# Nanobody replacements against a HicA family toxin

The target was a HicA family toxin from a type II toxin-antitoxin system of Verrucomicrobiota, possibly one domain of the full protein. Its site spanned helices and loops, combining hydrophobic side chains with charged ones.

Target sequence: MRLPRDVSGPELVKALRTLGYESTRQRGSHLRVTTQQGGQHHEVVPNHRSIKTGTLSGILKSIAAHHRMTVDELLAILKL

Starting nanobody: QVQLVESGGGLVQAGGSLRLSCAASRRVFIFMTMAWFRQAPGKEREFVAKISPNGDSTTYGDSVKGRFTISRDNAEYLVYLQMDSLKPEDTAVYYCAAEYNGPDSIRAGEFKYWGQGTQVTVSS

All structures and binding outcomes here came from computation, and none was measured. Residues are numbered sequentially along each chain, without an antibody numbering scheme.

In the starting binder's first binding loop, CDR1, Arg26 formed a salt bridge with target Glu73, Val28 lay against target Met69 and Glu73, and Phe31 touched target Leu19, Met69 and Ile77. In CDR3, Tyr100 rested on target Ala76 and Ile77, while Asn101 hydrogen-bonded to the backbone of target Ile77. Each design was built from and compared with the current lead, initially this nanobody.

## Design 1: valine 28 to threonine, tyrosine 100 to serine

This pair scored far below the start. The model could not place the binder confidently, leaving its new contacts unknown. Serine lacks the ring that covered target Ala76 and Ile77, a plausible cost, although both replacements came together.

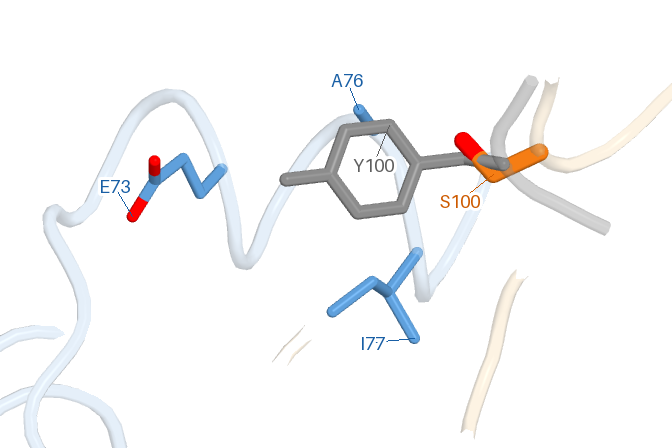
Tyrosine 100 to serine, overlaid on the earlier pose near target Glu73, Ala76 and Ile77, with the old side chain gray, the new orange and target residues blue. The close-ups each come from a single predicted structure, whose polar contacts are dashed; the description keeps to bonds found in a majority of the models.

## Design 2: valine 28 to threonine, glycine 102 to alanine

Predicted to bind more tightly, this design became the current lead. Threonine resembles valine in shape but carries a hydroxyl, which may suit a place between hydrophobic and charged neighbors. Binder Thr28 kept the contacts with target Met69 and Glu73 and added Ile77, while position 102 in CDR3 made no lasting contact either way.

Elsewhere, binder Glu99 gained a salt bridge to target Lys79, and binder Arg27 approached the similarly charged target Arg68. Neither replacement could be credited alone, but the result pointed to the serine as the likelier problem in design 1.

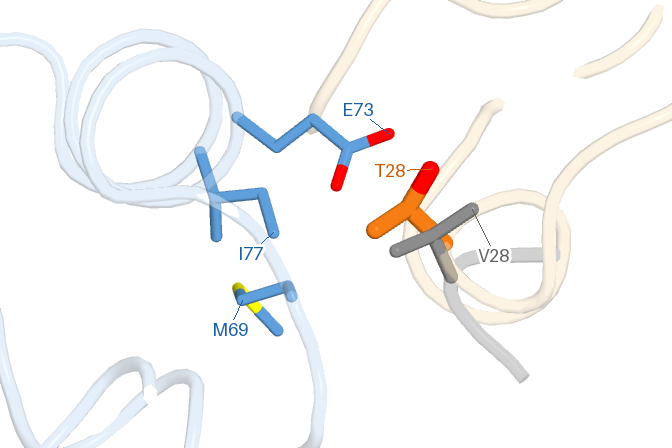
Valine 28 to threonine, beside target Met69, Glu73 and Ile77.

## Design 3: phenylalanine 31 to tryptophan, aspartate 56 to glycine, asparagine 101 to serine, serine 105 to alanine

Together these scored above the current lead, and all four were carried forward. In design 2, binder Phe31 had touched target Leu19 and Ile77. The larger tryptophan also reached target Thr18, His67 and Met69 and hydrogen-bonded to the Thr18 backbone. Its ring offers an NH donor that phenylalanine lacks.

Binder Ser101 preserved the hydrogen bond to the target's Ile77 backbone and added contact with target Lys79. Binder positions 56 (CDR2) and 105 (CDR3) had no steady contacts before or after. The tryptophan was a plausible contributor, though its effect was not isolated.

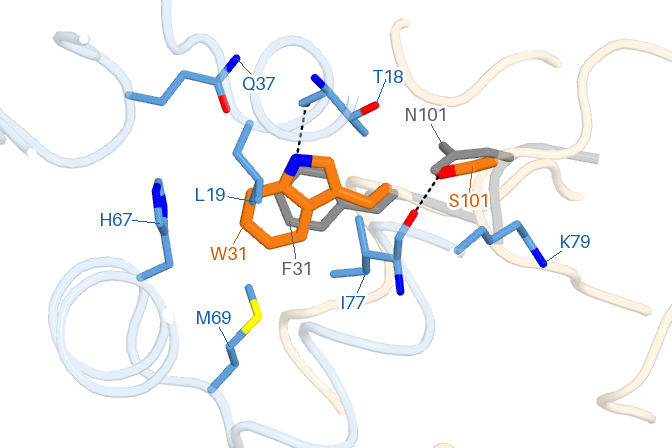
Phenylalanine 31 to tryptophan and asparagine 101 to serine, with target Thr18, Leu19, His67, Met69, Ile77 and Lys79.

## Design 4: serine 101 to alanine

The model judged this design less likely to bind, so design 3 remained the current lead. Alanine still touched target Lys79 but lost the hydrogen bond to the target's Ile77 backbone. Since the replacement removed only a hydroxyl, that bond probably mattered.

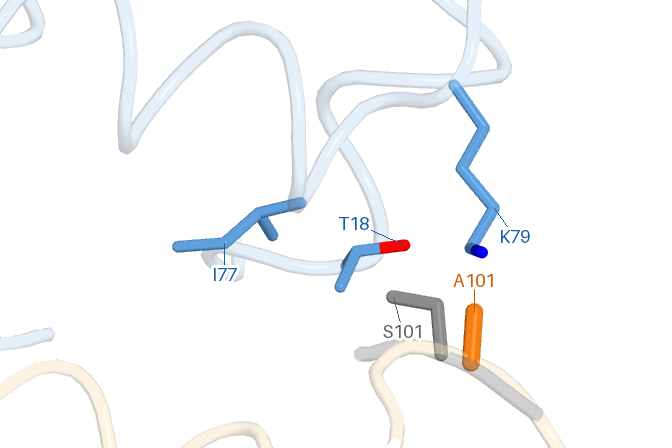
Serine 101 to alanine, near target Thr18, Ile77 and Lys79.

## Design 5: threonine 28 to valine, tryptophan 31 to phenylalanine, serine 101 to asparagine, alanine 105 to serine

Restoring these starting residues made predicted binding much weaker. Binder Val28 lost target Ile77, binder Phe31 lost target His67 and Thr18, including the hydrogen bond, and binder Asn101 lost target Lys79. Position 105 still had no steady partner. The sparser interface could explain the drop, without singling out one replacement.

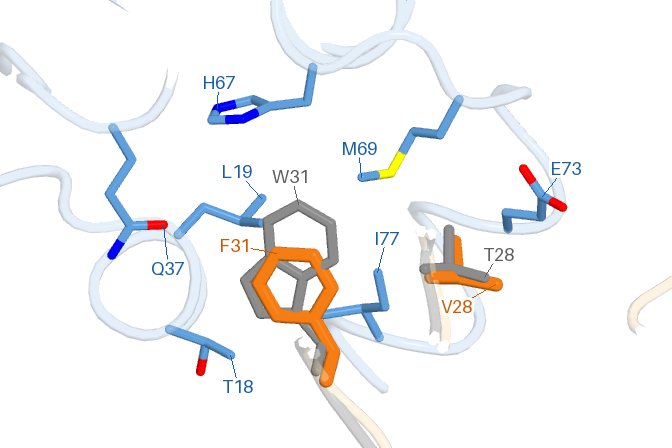
Tryptophan 31 to phenylalanine and threonine 28 to valine, with target Thr18, Leu19, His67, Met69, Glu73 and Ile77.

## Design 6: arginine 26 to tyrosine, threonine 28 to serine, glutamate 99 to tyrosine, serine 101 to valine

This combination scored far below the current lead and gave no reliable complex. The tyrosines removed the charges that had paired with target Glu73 and Lys79. Binder position 28 also lost a methyl group and position 101 its hydroxyl, so several causes were possible.

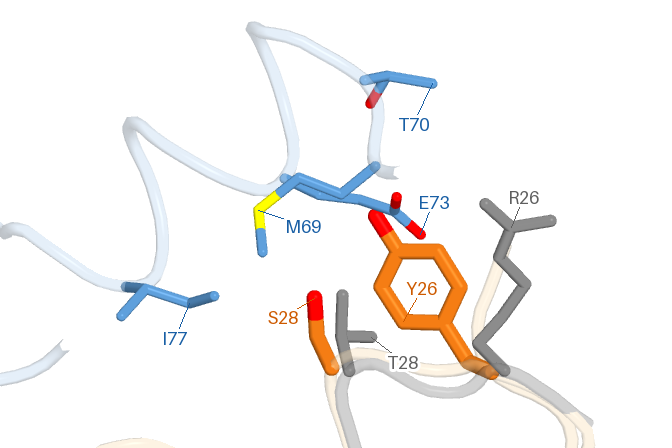
Threonine 28 to serine and arginine 26 to tyrosine, overlaid on the earlier pose near target Met69, Thr70, Glu73 and Ile77.

## Design 7: arginine 27 to lysine, threonine 28 to aspartate, glutamate 99 to leucine, serine 101 to threonine

By the model, binding became far less likely, and the binder's placement was uncertain. In the current lead, CDR1's Arg27 hydrogen-bonded to the backbone of target His67 and lay against target Arg68 despite their shared charge. Lysine might not reproduce that arrangement. Aspartate could also repel target Glu73, and leucine could not form a salt bridge with target Lys79.

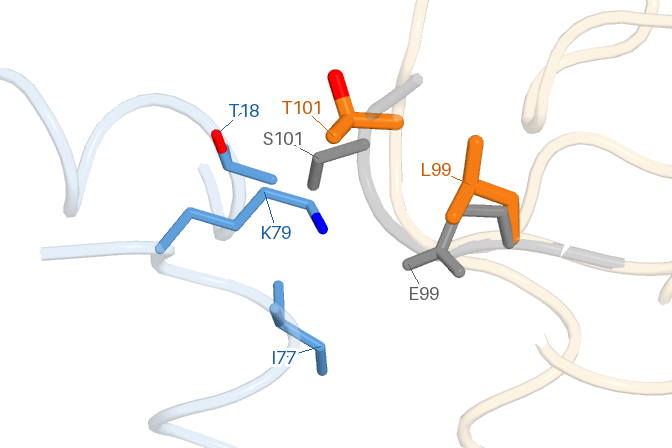
Serine 101 to threonine and glutamate 99 to leucine, overlaid on the earlier pose near target Thr18, Ile77 and Lys79.

## Design 8: arginine 26 to tyrosine

With this replacement alone, the binder was predicted to bind far more weakly, and no dependable pose emerged. Neutral tyrosine could not supply the salt bridge to target Glu73, suggesting that this pairing was an anchor.

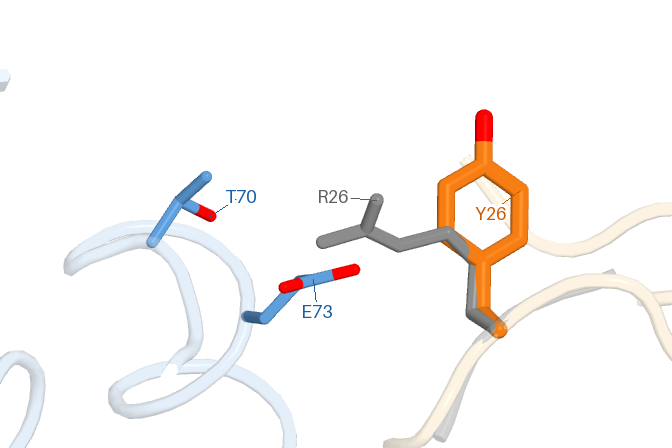
Arginine 26 to tyrosine, overlaid on the earlier pose beside target Thr70 and Glu73.

## Design 9: arginine 26 to glutamine

Glutamine scored far below the current lead, with no trustworthy placement. It is flexible and can form hydrogen bonds but carries no charge, so polarity alone seemed insufficient opposite target Glu73.

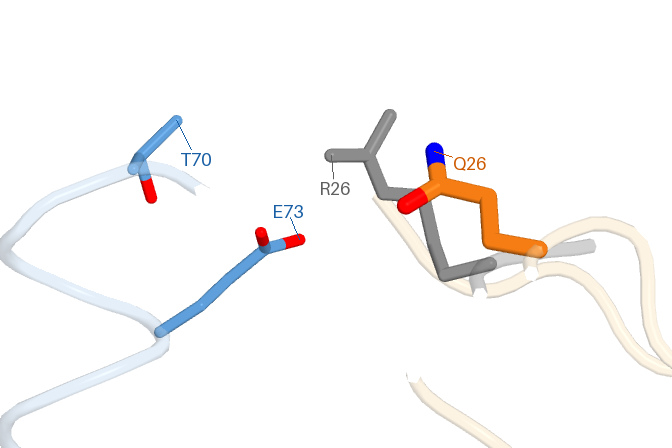
Arginine 26 to glutamine, beside target Thr70 and Glu73.

## Design 10: arginine 26 to lysine, tyrosine 100 to arginine

The model rated this pair far less likely to bind and left its contacts unresolved. Lysine kept a positive charge for target Glu73, though with shorter reach, while arginine brought charge to a position that had covered the hydrophobic target Ala76 and Ile77. Either could have been responsible.

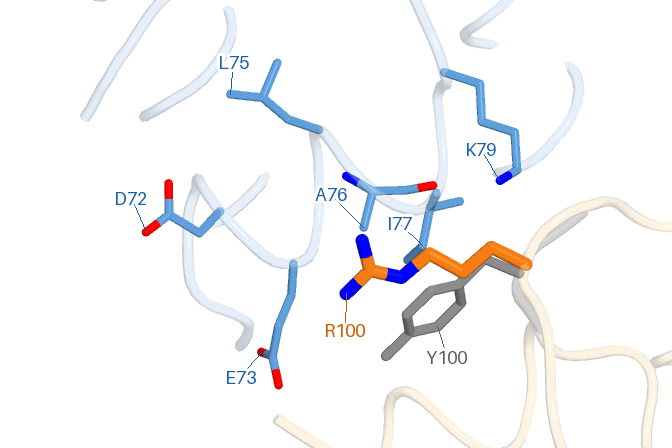
Tyrosine 100 to arginine, overlaid on the earlier pose near target Glu73, Ala76, Ile77 and Lys79.

## Design 11: tyrosine 100 to leucine

Predicted binding weakened greatly, and the complex was uncertain. Binder Tyr100 had covered target Ala76 and Ile77 while its own backbone hydrogen-bonded to target Lys79. Leucine is hydrophobic too, so tyrosine's flat shape, length or hydroxyl probably counted.

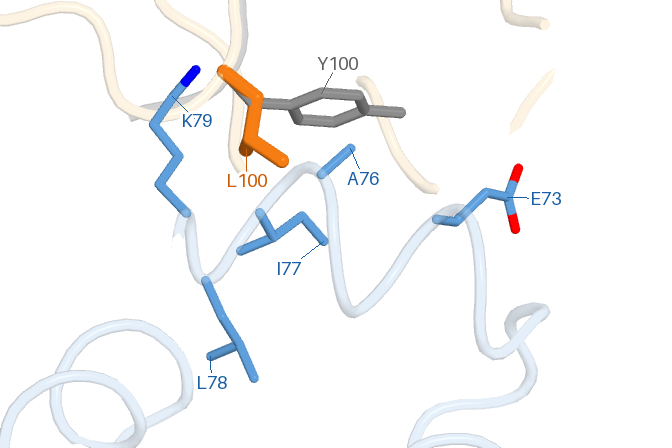
Tyrosine 100 to leucine, overlaid on the earlier pose near target Ala76, Ile77 and Lys79.

## Design 12: arginine 26 to tyrosine, arginine 27 to tyrosine, tyrosine 100 to phenylalanine, serine 101 to aspartate

These replacements scored far below the current lead and could not be positioned reliably. They altered residues that had engaged target Glu73, His67, Ala76 and Ile77. Because arginine 26 to tyrosine was already very costly alone, the result said little about phenylalanine at binder position 100.

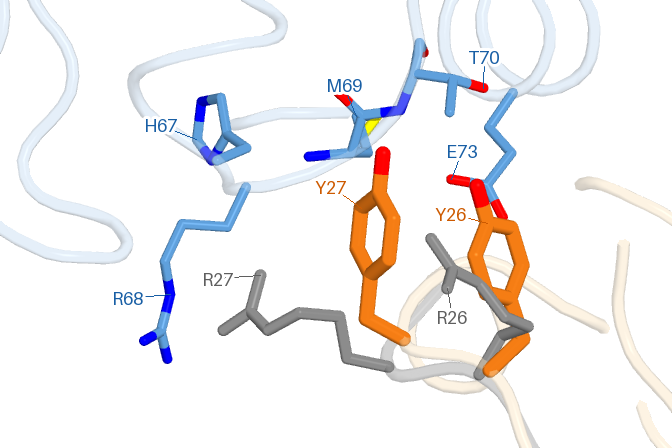
Arginine 27 to tyrosine and arginine 26 to tyrosine, overlaid on the earlier pose near target His67, Arg68 and Glu73.

## Design 13: glutamate 99 to aspartate

This design was predicted to bind much more weakly and had no credible pose. Aspartate keeps the negative charge but is one methylene shorter, so the salt bridge to target Lys79 may have required glutamate's reach.

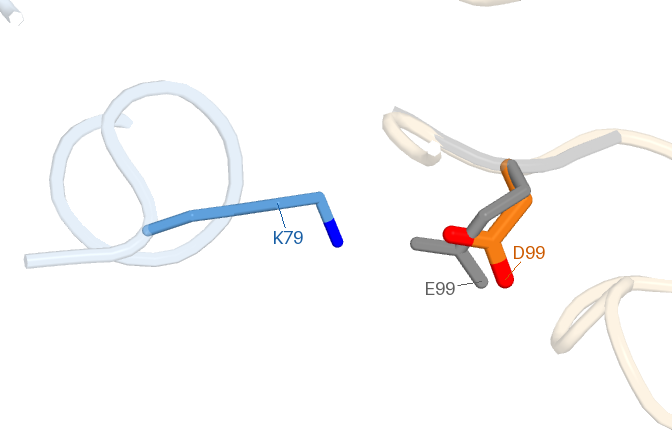
Glutamate 99 to aspartate, overlaid on the earlier pose beside target Lys79.

## Design 14: serine 101 to aspartate

Binding was far less likely by the model, which settled on no clear arrangement. An acid near target Lys79 might look attractive, but charged aspartate cannot donate a hydrogen bond, as serine probably did to the target's Ile77 backbone. Its charge or bulk may have added to the cost.

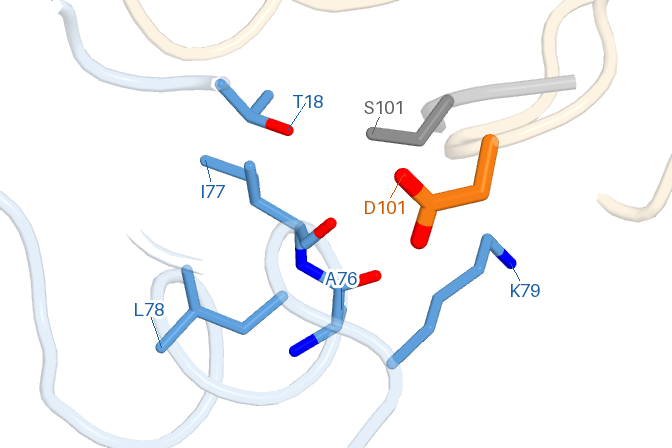
Serine 101 to aspartate, overlaid on the earlier pose near target Thr18, Ile77 and Lys79.

## Design 15: proline 53 to asparagine

This design scored above the current lead and took its place. Neither residue at this CDR2 position touched the target consistently, so the contacts did not explain the gain.

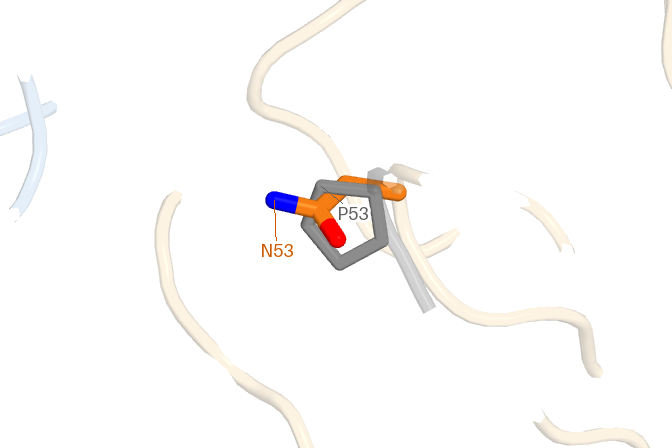
Proline 53 to asparagine, with no target residue near enough to draw.

## Design 16: arginine 27 to lysine, tryptophan 31 to tyrosine, tyrosine 100 to isoleucine, serine 101 to asparagine

Against design 15, this set was predicted to bind far more weakly, and its contacts could not be assigned. It exchanged the tryptophan bonded to target Thr18 and the ring over target Ala76, along with the hydrogen-bond partners of target His67 and Ile77. Losing the ring at binder position 100 echoed design 11, but any of the four might have contributed.

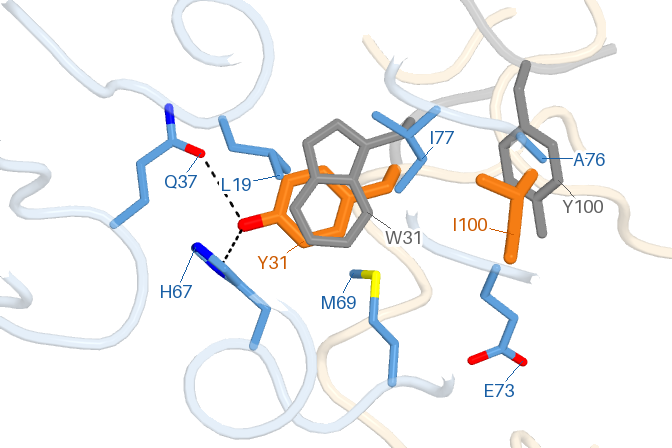
Tryptophan 31 to tyrosine and tyrosine 100 to isoleucine, with target Leu19, Met69, Ala76 and Ile77.

## Design 17: threonine 28 to glutamine

The replacement scored far below the current lead and yielded no convincing complex. Compact threonine had fitted against target Met69, Glu73 and Ile77, where glutamine may have been too long or too polar.

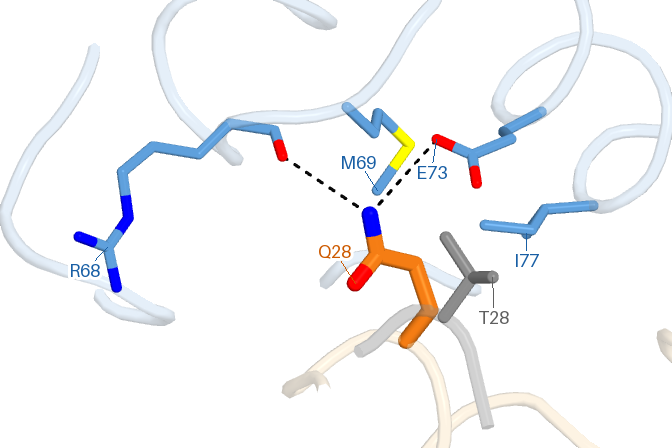
Threonine 28 to glutamine, near target Arg68, Met69, Glu73 and Ile77.

## The final design

Design 15 was the best overall and scored far above the start. It carried Thr28 and Ala102 from design 2, Trp31, Gly56, Ser101 and Ala105 from design 3, and its own Asn53. Its interface was predicted with confidence.

Final sequence: QVQLVESGGGLVQAGGSLRLSCAASRRTFIWMTMAWFRQAPGKEREFVAKISNNGGSTTYGDSVKGRFTISRDNAEYLVYLQMDSLKPEDTAVYYCAAEYSAPDAIRAGEFKYWGQGTQVTVSS

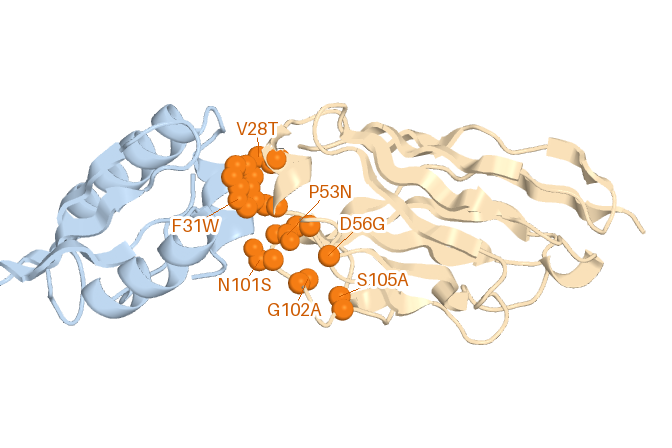
The whole final complex, with the target pale blue, the binder pale orange and side chains that differ from the start as orange spheres.

## What this target wants from a binder

The predictions favored covering target Leu19, Met69, Ala76 and Ile77 with a compact threonine at binder position 28, tryptophan at 31 and tyrosine at 100. Long charged side chains supplied the salt bridges, from binder Arg26 to target Glu73 and from binder Glu99 to target Lys79. Binder Arg27, Trp31 and Ser101 hydrogen-bonded to the target backbone at His67, Thr18 and Ile77, respectively, although positions 27 and 31 were never varied alone.

Single replacements argued against neutral residues at binder position 26, glutamine at 28, a shorter acid at 99, leucine at 100, and alanine or aspartate at 101. In these predictions, keeping a residue's charge or hydrophobicity was not always enough, and length, shape and hydrogen bonding appeared to matter too.